# A minibinder against the loop of a BsuPI domain

A phenylalanine on a loop of the target, surrounded by binder side chains in the starting model, is the landmark of this site. The target is an intracellular proteinase inhibitor BsuPI domain-containing protein from Bacillales, possibly just one domain of it, and the binder has 76 residues. All structures and binding effects here are inferred by computation, not observed.

Target sequence: MLGNLENKGVKLTVHAWENSESVKFIITLLNNTDSEKIFIFRTGQQYDIHVLNPEGKEVYRYSKGRFFTQAIEYVNFDPGETRKWEETWDYKCDGKRVEPGEYIVSVTLAGNEEGVKTPLAKGRFTLS

Starting binder: MERRPLTVRNTSYALDYAIERLSDNRYRVIVWFYRRNKDGSRTLLLVADSIFDKDDLDGLEAALRKFFRELVRLAQ

Folding the sequences together gives this model.
């Protein structure tokens, strides 16, 4: 019965929890299928995060200036398994706090199932 | 591609890096992280890389030093 209430598949989501000092992104990957999935990560990078300001300009990228190991990893996700990550952004771009407004966050998983598009999630948050 | 040492005062670990130009505005920075052995040799612990655009290269040394500190913390 539960299977008919949702879209079957692997689902990536992002939820933003903003306050005056920072925004926390909660990233969730769910295997909403009845079979085990194998994801291939080609480096140590697990995901990337892009934040766009109201004018569509990128003001944050998680991978910017970060180094990732050169190692391929195969990851099993059992049916119903969830994996979560948290990342925090202090609202600074080039050392300066960005302007108030409506922001778009996009998360791309850095791994994928063979032959399947890399998962993508989008969310919105307001900076006052 | 010329491998360069990051100048650090750490006596247990070392880091070398290299910069490879991929295109007019894209560079790969490759990092080798080592343990310094008591006999004076070095053991390679990991290799990592990052993609920098041209404007981001001005901050490369700071990024390398930050990464070195993180790797030392993890290796201890």
């Amino acid at each position: 019965m539960l299977g008919n209430l949702e879209n079957k598949g692997v689902k990536l989501t992002v939820h933003a929890w903003e306050n005056s000092e920072s925004v926390k992104f909660i990233i969730t990957l769910l295997n909403n299928t009845d079979s085990e999935k194998i994801f291939i990560f080609r480096t140590g990078q697990q995901y990337d995060i892009h934040v766009l300001n109201p004018e569509g300009k990128e003001v944050y990228r998680y991978s910017k200036g970060r180094f990732f190991t050169q190692a391929i990893e195969y990851v099993n996700f059992d049916p119903g398994e969830t994996r979560k990550w948290e990342e925090t952004w202090d609202y600074k771009c080039d050392g300066k706090r960005v302007e108030p407004g409506e922001y778009i966050v996009s998360v791309t998983l850095a791994g994928n199932e063979e032959g399947v598009k890399t998962p993508l999630a989008k969310g919105r948050f307001t900076l006052s | 591609m010329e491998r360069r040492p990051l100048t650090v005062r750490n006596t247990s670990y070392a880091l070398d890096y290299a910069i490879e130009r991929l295109s007019d505005n894209r560079y790969r920075v490759i990092v080798w992280f080592y343990r310094r052995n008591k006999d004076g040799s070095r053991t390679l612990l990991l290799v990592a890389d990052s993609i920098f655009d041209k404007d981001d290269l001005d901050g490369l040394e700071a990024a390398l030093r930050k990464f070195f500190r993180e790797l030392v913390r993890l290796a201890q």

That phenylalanine is target F67. Against it lie binder V29 and V31 from strand 3, S50 and F52 from strand 4, and L64 and the binder's own F67 from helix 1. Strand 4 also runs alongside the loop, pairing its backbone with target F68 and Q70. Each trial changes the parent sequence, meaning the best design so far, and is compared with it.

## The strand edge and its surroundings

What does V47->S/D55->K do? Binder V47 makes a backbone hydrogen bond with target Q70, while D55, in helix 1, has no steady partner on the target. Predicted binding is much weaker, and the pair is dropped. The model cannot place the variant with confidence, so contacts offer no explanation, and neither change can be blamed alone.

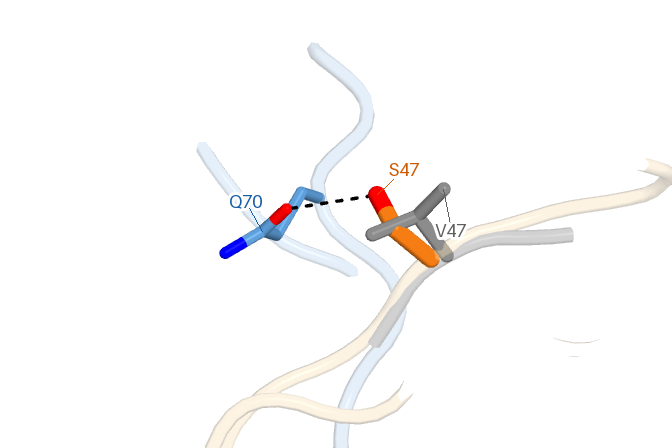
V47->S near target Q70, with the old side chain in gray, the new one in orange and target residues in blue. Only one of the repeated predictions is pictured each time, with dashes for its possible hydrogen bonds; some don't hold up in repeat predictions, and the text doesn't count them.

How does A63->I fare? This helix 1 alanine of the binder only grazes target G65 and F67. Predicted binding is weaker, and alanine stays. No reliable pose emerges; a rigid, branched side chain may be awkward so close to the loop.

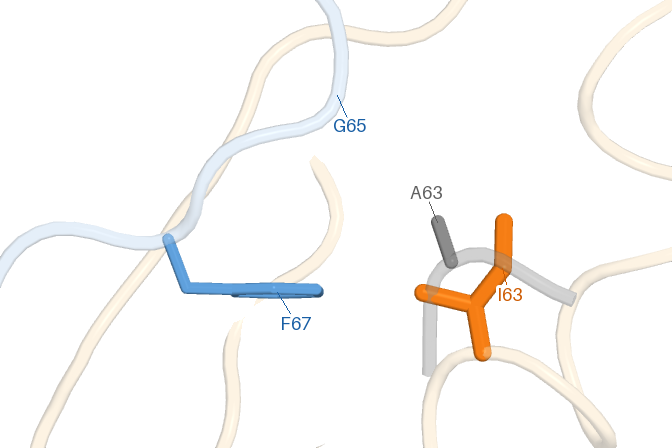
A63->I beside target G65 and F67.

Does I30->L matter? Binder I30, on strand 3, makes no lasting contact with the target. Predicted binding is essentially unchanged, so the parent sequence stands. The leucine brushes target Q70, and binder V47 now packs against that glutamine too, but such a similar side chain at the margin apparently alters little.

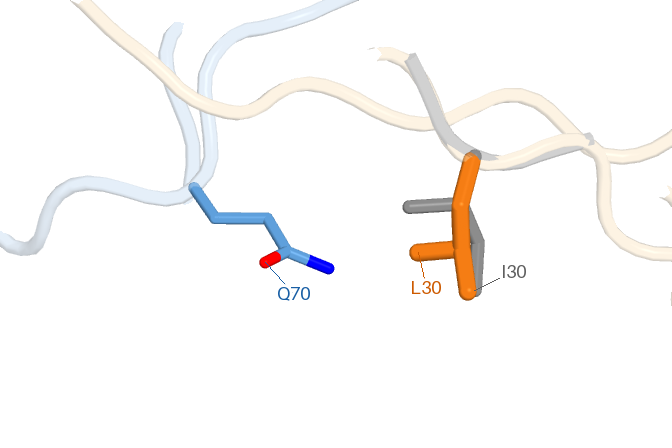
I30->L with target Q70.

What follows from S50->A? Binder S50, on strand 4, hydrogen-bonds to the backbone of target R66 and rests against target F67. Predicted binding becomes much stronger, and this is the new parent sequence. The alanine packs against target R66 and F67, and new contacts appear along the strand: binder I51 forms a backbone hydrogen bond with target G65, D53 meets target K64, and V47 packs against target Q70. Removing the hydroxyl probably lets the strand settle closer to the loop, which seems worth more than the serine's hydrogen bond.

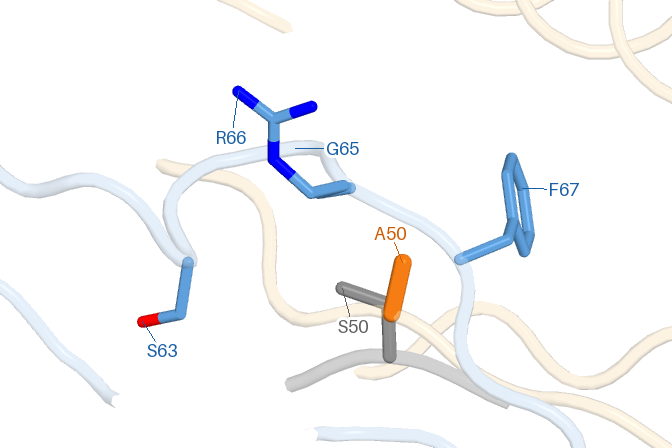
S50->A among target S63, G65, R66 and F67.

## The helix and the phenylalanine pocket

What happens with F67->I in the binder? This helix 1 ring packs against its namesake, target F67. Predicted binding stays about level, and the change is not kept. Isoleucine maintains the contact, and binder A48 also reaches the target ring, while binder L64 loses touch with it and binder R26 comes near the like-charged target R61. Hydrophobic bulk seems to serve here without being aromatic.

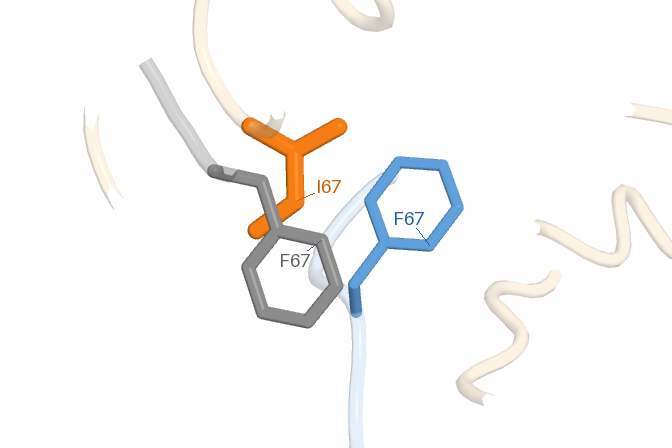
Binder F67->I against target F67.

What comes of D55->K/L60->A? Both residues belong to binder helix 1, and neither touches the target steadily. The pair gives stronger predicted binding and is carried forward. K55 forms a salt bridge with target D94, although it also lies near the positive target K64, and binder D56 loses its salt bridge to that lysine. A60 stays out of contact. The new charge pair is a plausible cause, but A60 could act through the binder's fold, and the two changes cannot be separated. K55 also featured in the much weaker first trial, so its setting evidently matters.

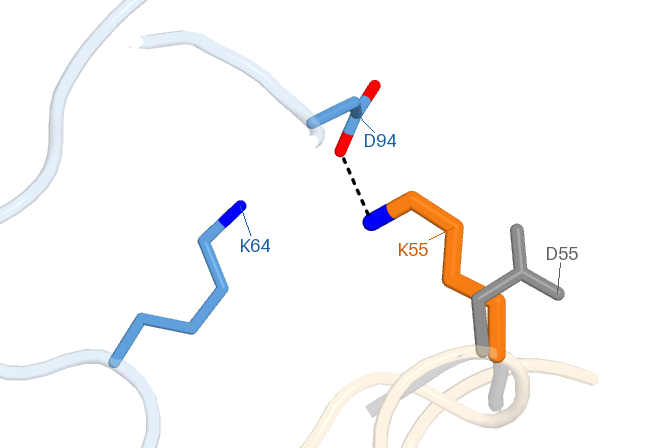
D55->K with target K64 and D94.

What is the effect of L64->G? Binder L64 extends from helix 1 to pack against target F67. Predicted binding falls sharply, and leucine is retained. The variant has no dependable pose. Glycine removes part of the pocket wall and tends to destabilize helices; since L64 lost its target contact harmlessly with F67->I, damage to the binder's own structure may be much of the reason.

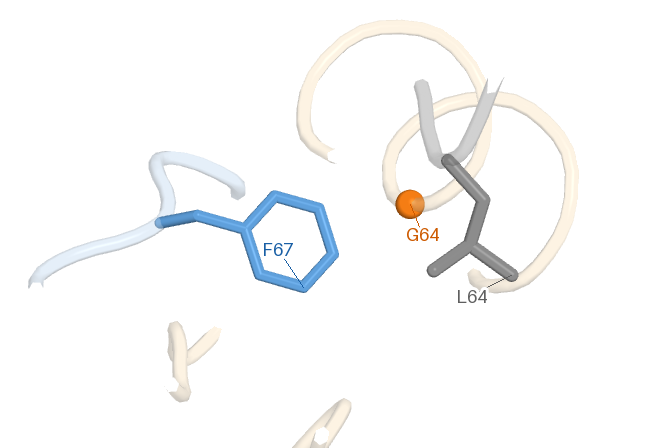
L64->G beside target F67, with the designs superimposed.

And F52->L? Binder F52, on strand 4, lies against target G65 and F67. The result is weaker predicted binding, so the parent sequence keeps its ring. Leucine still touches G65 but no longer reaches target F67. A broad, flat ring may cover this glycine stretch of the loop, and support the pocket, better than leucine does.

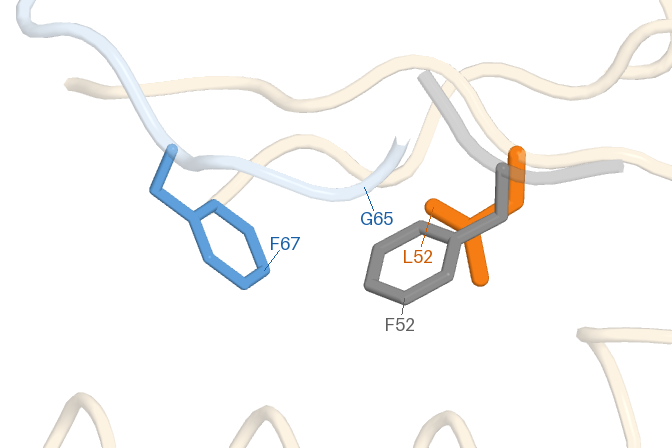
F52->L with target G65 and F67.

## Along strand 4

How does the design respond to A50->V/D53->S? In the parent sequence, binder A50 nestles against target G65, R66 and F67, and binder D53 has a salt bridge with target K64. Predicted binding is far weaker, and both changes are discarded. The model settles on no clear pose. Crowding at position 50 and loss of the charge pair are both candidates, and this trial cannot distinguish them.

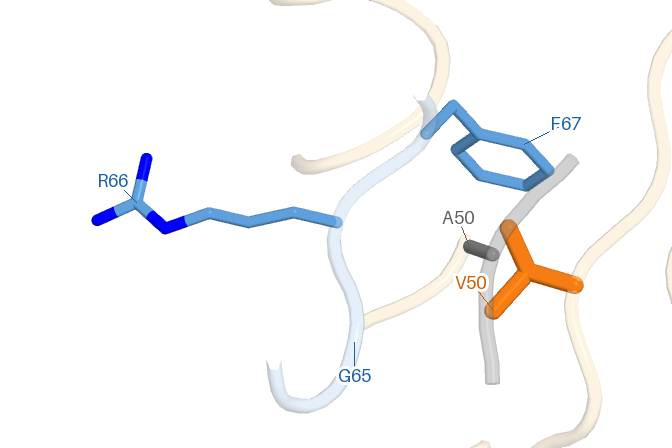
A50->V with target G65, R66 and F67.

What about V47->S/A63->K? Binder V47 holds target Q70 through a backbone hydrogen bond and side-chain packing, while binder A63 lightly touches target F67. There is no appreciable shift in predicted binding, and the parent sequence remains. S47 keeps the backbone bond and adds another hydrogen bond to Q70, as binder D49 loses its own to that residue. K63 hydrogen-bonds to the backbone of target G65. Gains and losses may cancel. Serine at 47 is thus tolerable in this setting, and flexible lysine may find room at 63 where isoleucine did not.

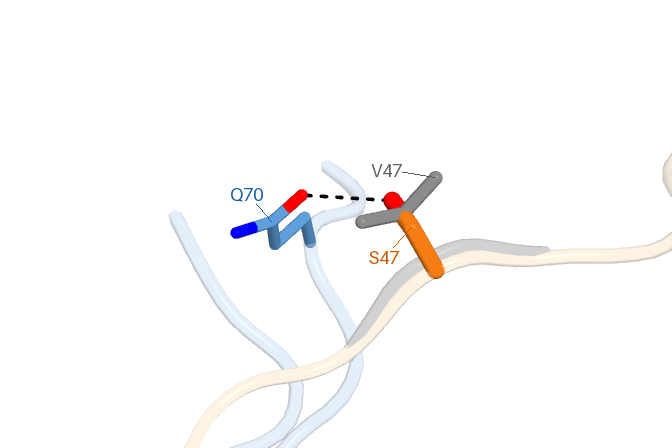
V47->S beside target Q70.

What does A50->V do by itself? Again the starting point is the binder alanine lying against target G65, R66 and F67. Predicted binding is much weaker, and alanine stays. No trustworthy pose is found. Valine alone is therefore enough to produce a loss like that seen with D53->S alongside it, probably because its extra methyl groups hold the strand away from the loop.

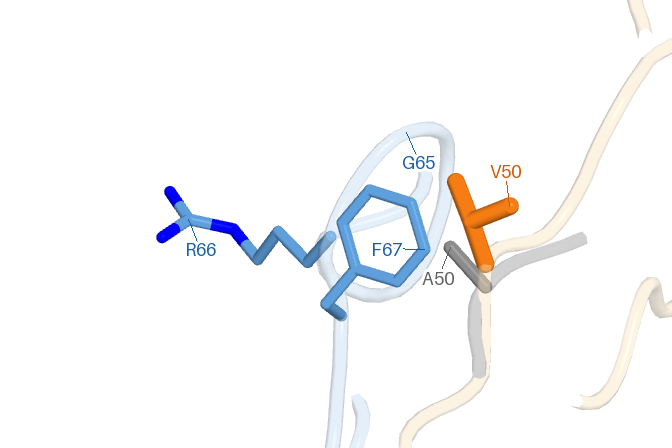
A50->V next to target G65, R66 and F67.

Where does A48->W lead? Binder A48 makes only glancing contact with target F68, T69 and Q70. Predicted binding is about the same, and the change is not adopted. The binder, however, docks differently, with the tryptophan against target I26. The large ring may not fit the original arrangement, so the even outcome is no evidence of spare room there.

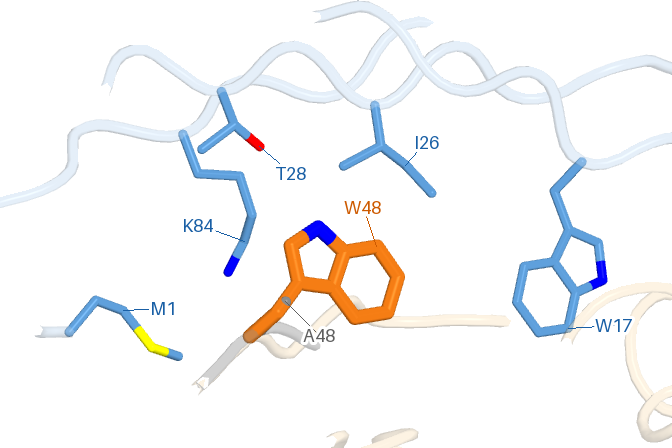
A48->W with target W17, I26 and T28, with the designs superimposed.

How does V47->Y/A48->Q turn out? Binder V47 pairs with and packs against target Q70, and its neighbor A48 skims target F68 through Q70. The pair leaves predicted binding far weaker and is set aside. The binder's placement becomes uncertain. Enlarging adjacent side chains may obstruct the strand pairing, though the share of each is unknown.

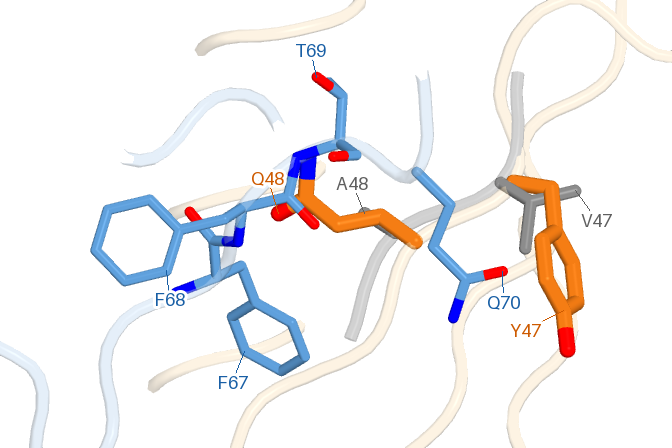
V47->Y/A48->Q along target F67, F68, T69 and Q70, with the designs superimposed.

Does D53->E make a difference? Binder D53 forms a salt bridge with target K64. Predicted binding holds steady, so aspartate remains. Glutamate preserves the bridge and packs against the lysine, whose flexibility probably accommodates an acid of either length.

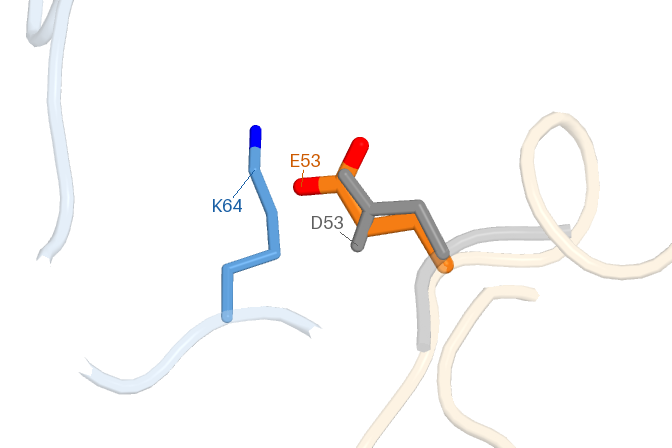
D53->E with target K64.

What results from A50->E/F67->H? Binder A50 lies against target G65, R66 and F67, and binder F67 also packs against that target ring. Predicted binding drops steeply, and neither change is kept. The binder moves to another pose, where E50 packs against target W17 and K24 and forms a salt bridge with the latter, while H67 hydrogen-bonds to target H15 and touches target W17. Both changes bring polarity to a hydrophobic pocket, which probably disfavors the original site, but their effects are not separated.

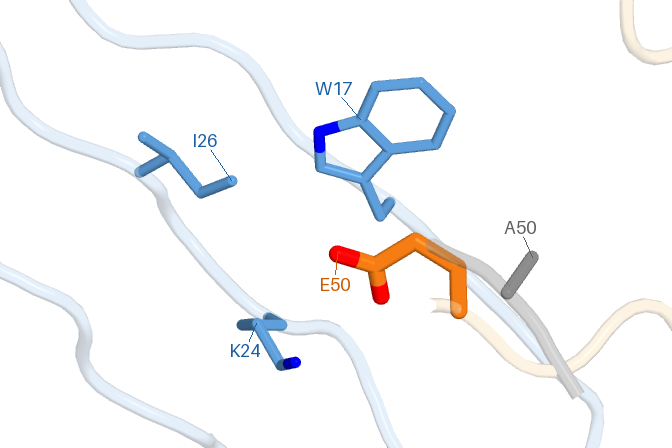
A50->E with target W17, K24 and I26, with the designs superimposed.

What does D49->I bring? Binder D49 pairs its backbone with target F68, and both hydrogen-bonds to and packs against target Q70. Predicted binding is stronger, and the variant becomes the parent sequence. Isoleucine keeps the backbone bond and the packing but gives up the hydrogen bond to Q70, and binder F52 slips out of contact with target F67. The contacts alone do not explain the gain. Isoleucine favors strands and avoids placing a charge at the interface, either of which could help.

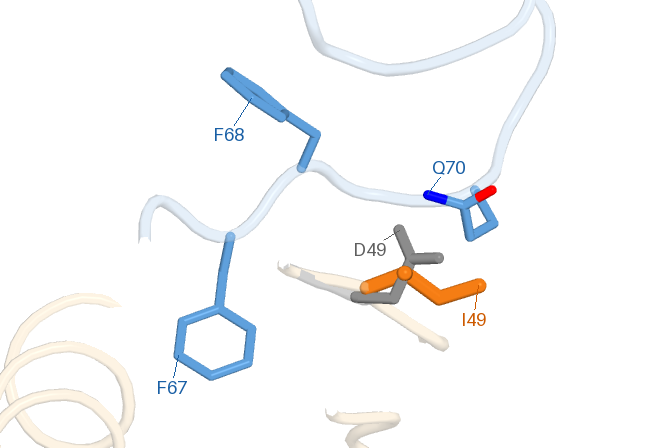
D49->I with target F67, F68 and Q70.

## The interface as a whole

The best design carries D49->I/S50->A/D55->K/L60->A. Its predicted binding is much stronger than that of the starting binder, and its interface is modelled with confidence.

Final binder: MERRPLTVRNTSYALDYAIERLSDNRYRVIVWFYRRNKDGSRTLLLVAIAIFDKKDLDGAEAALRKFFRELVRLAQ

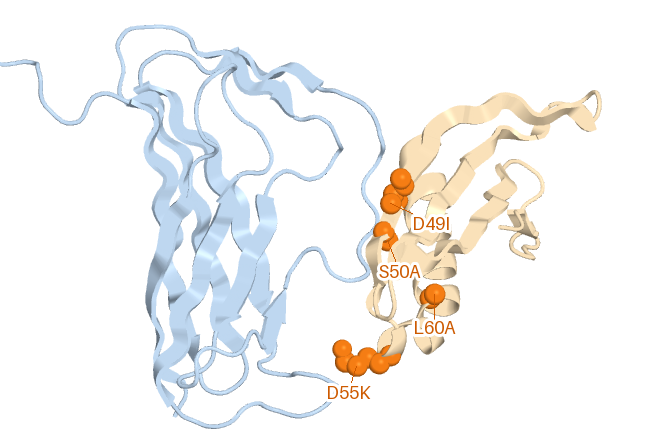
The final complex, with the target in pale blue, the binder in pale orange and side chains that differ from the start as orange spheres.

The predictions favor a binder strand laid along the target loop, with backbone hydrogen bonds from binder positions 47, 49 and 51 to target Q70, F68 and G65. Position 50 is the most demanding of those tested: small, nonpolar alanine does much better than serine or valine. Isoleucine is preferred to aspartate at 49, and phenylalanine to leucine at 52.

They also favor a hydrophobic pocket around target F67, built from binder V29, V31, A50, L64 and either phenylalanine or isoleucine at 67. At the rim, either acid at binder 53 pairs with target K64, and a lysine at 55 reaches target D94, though its benefit appears only together with A60. The models argue against glycine at binder 64, isoleucine at 63, enlarging 47 and 48 together, and making 50 and 67 polar together.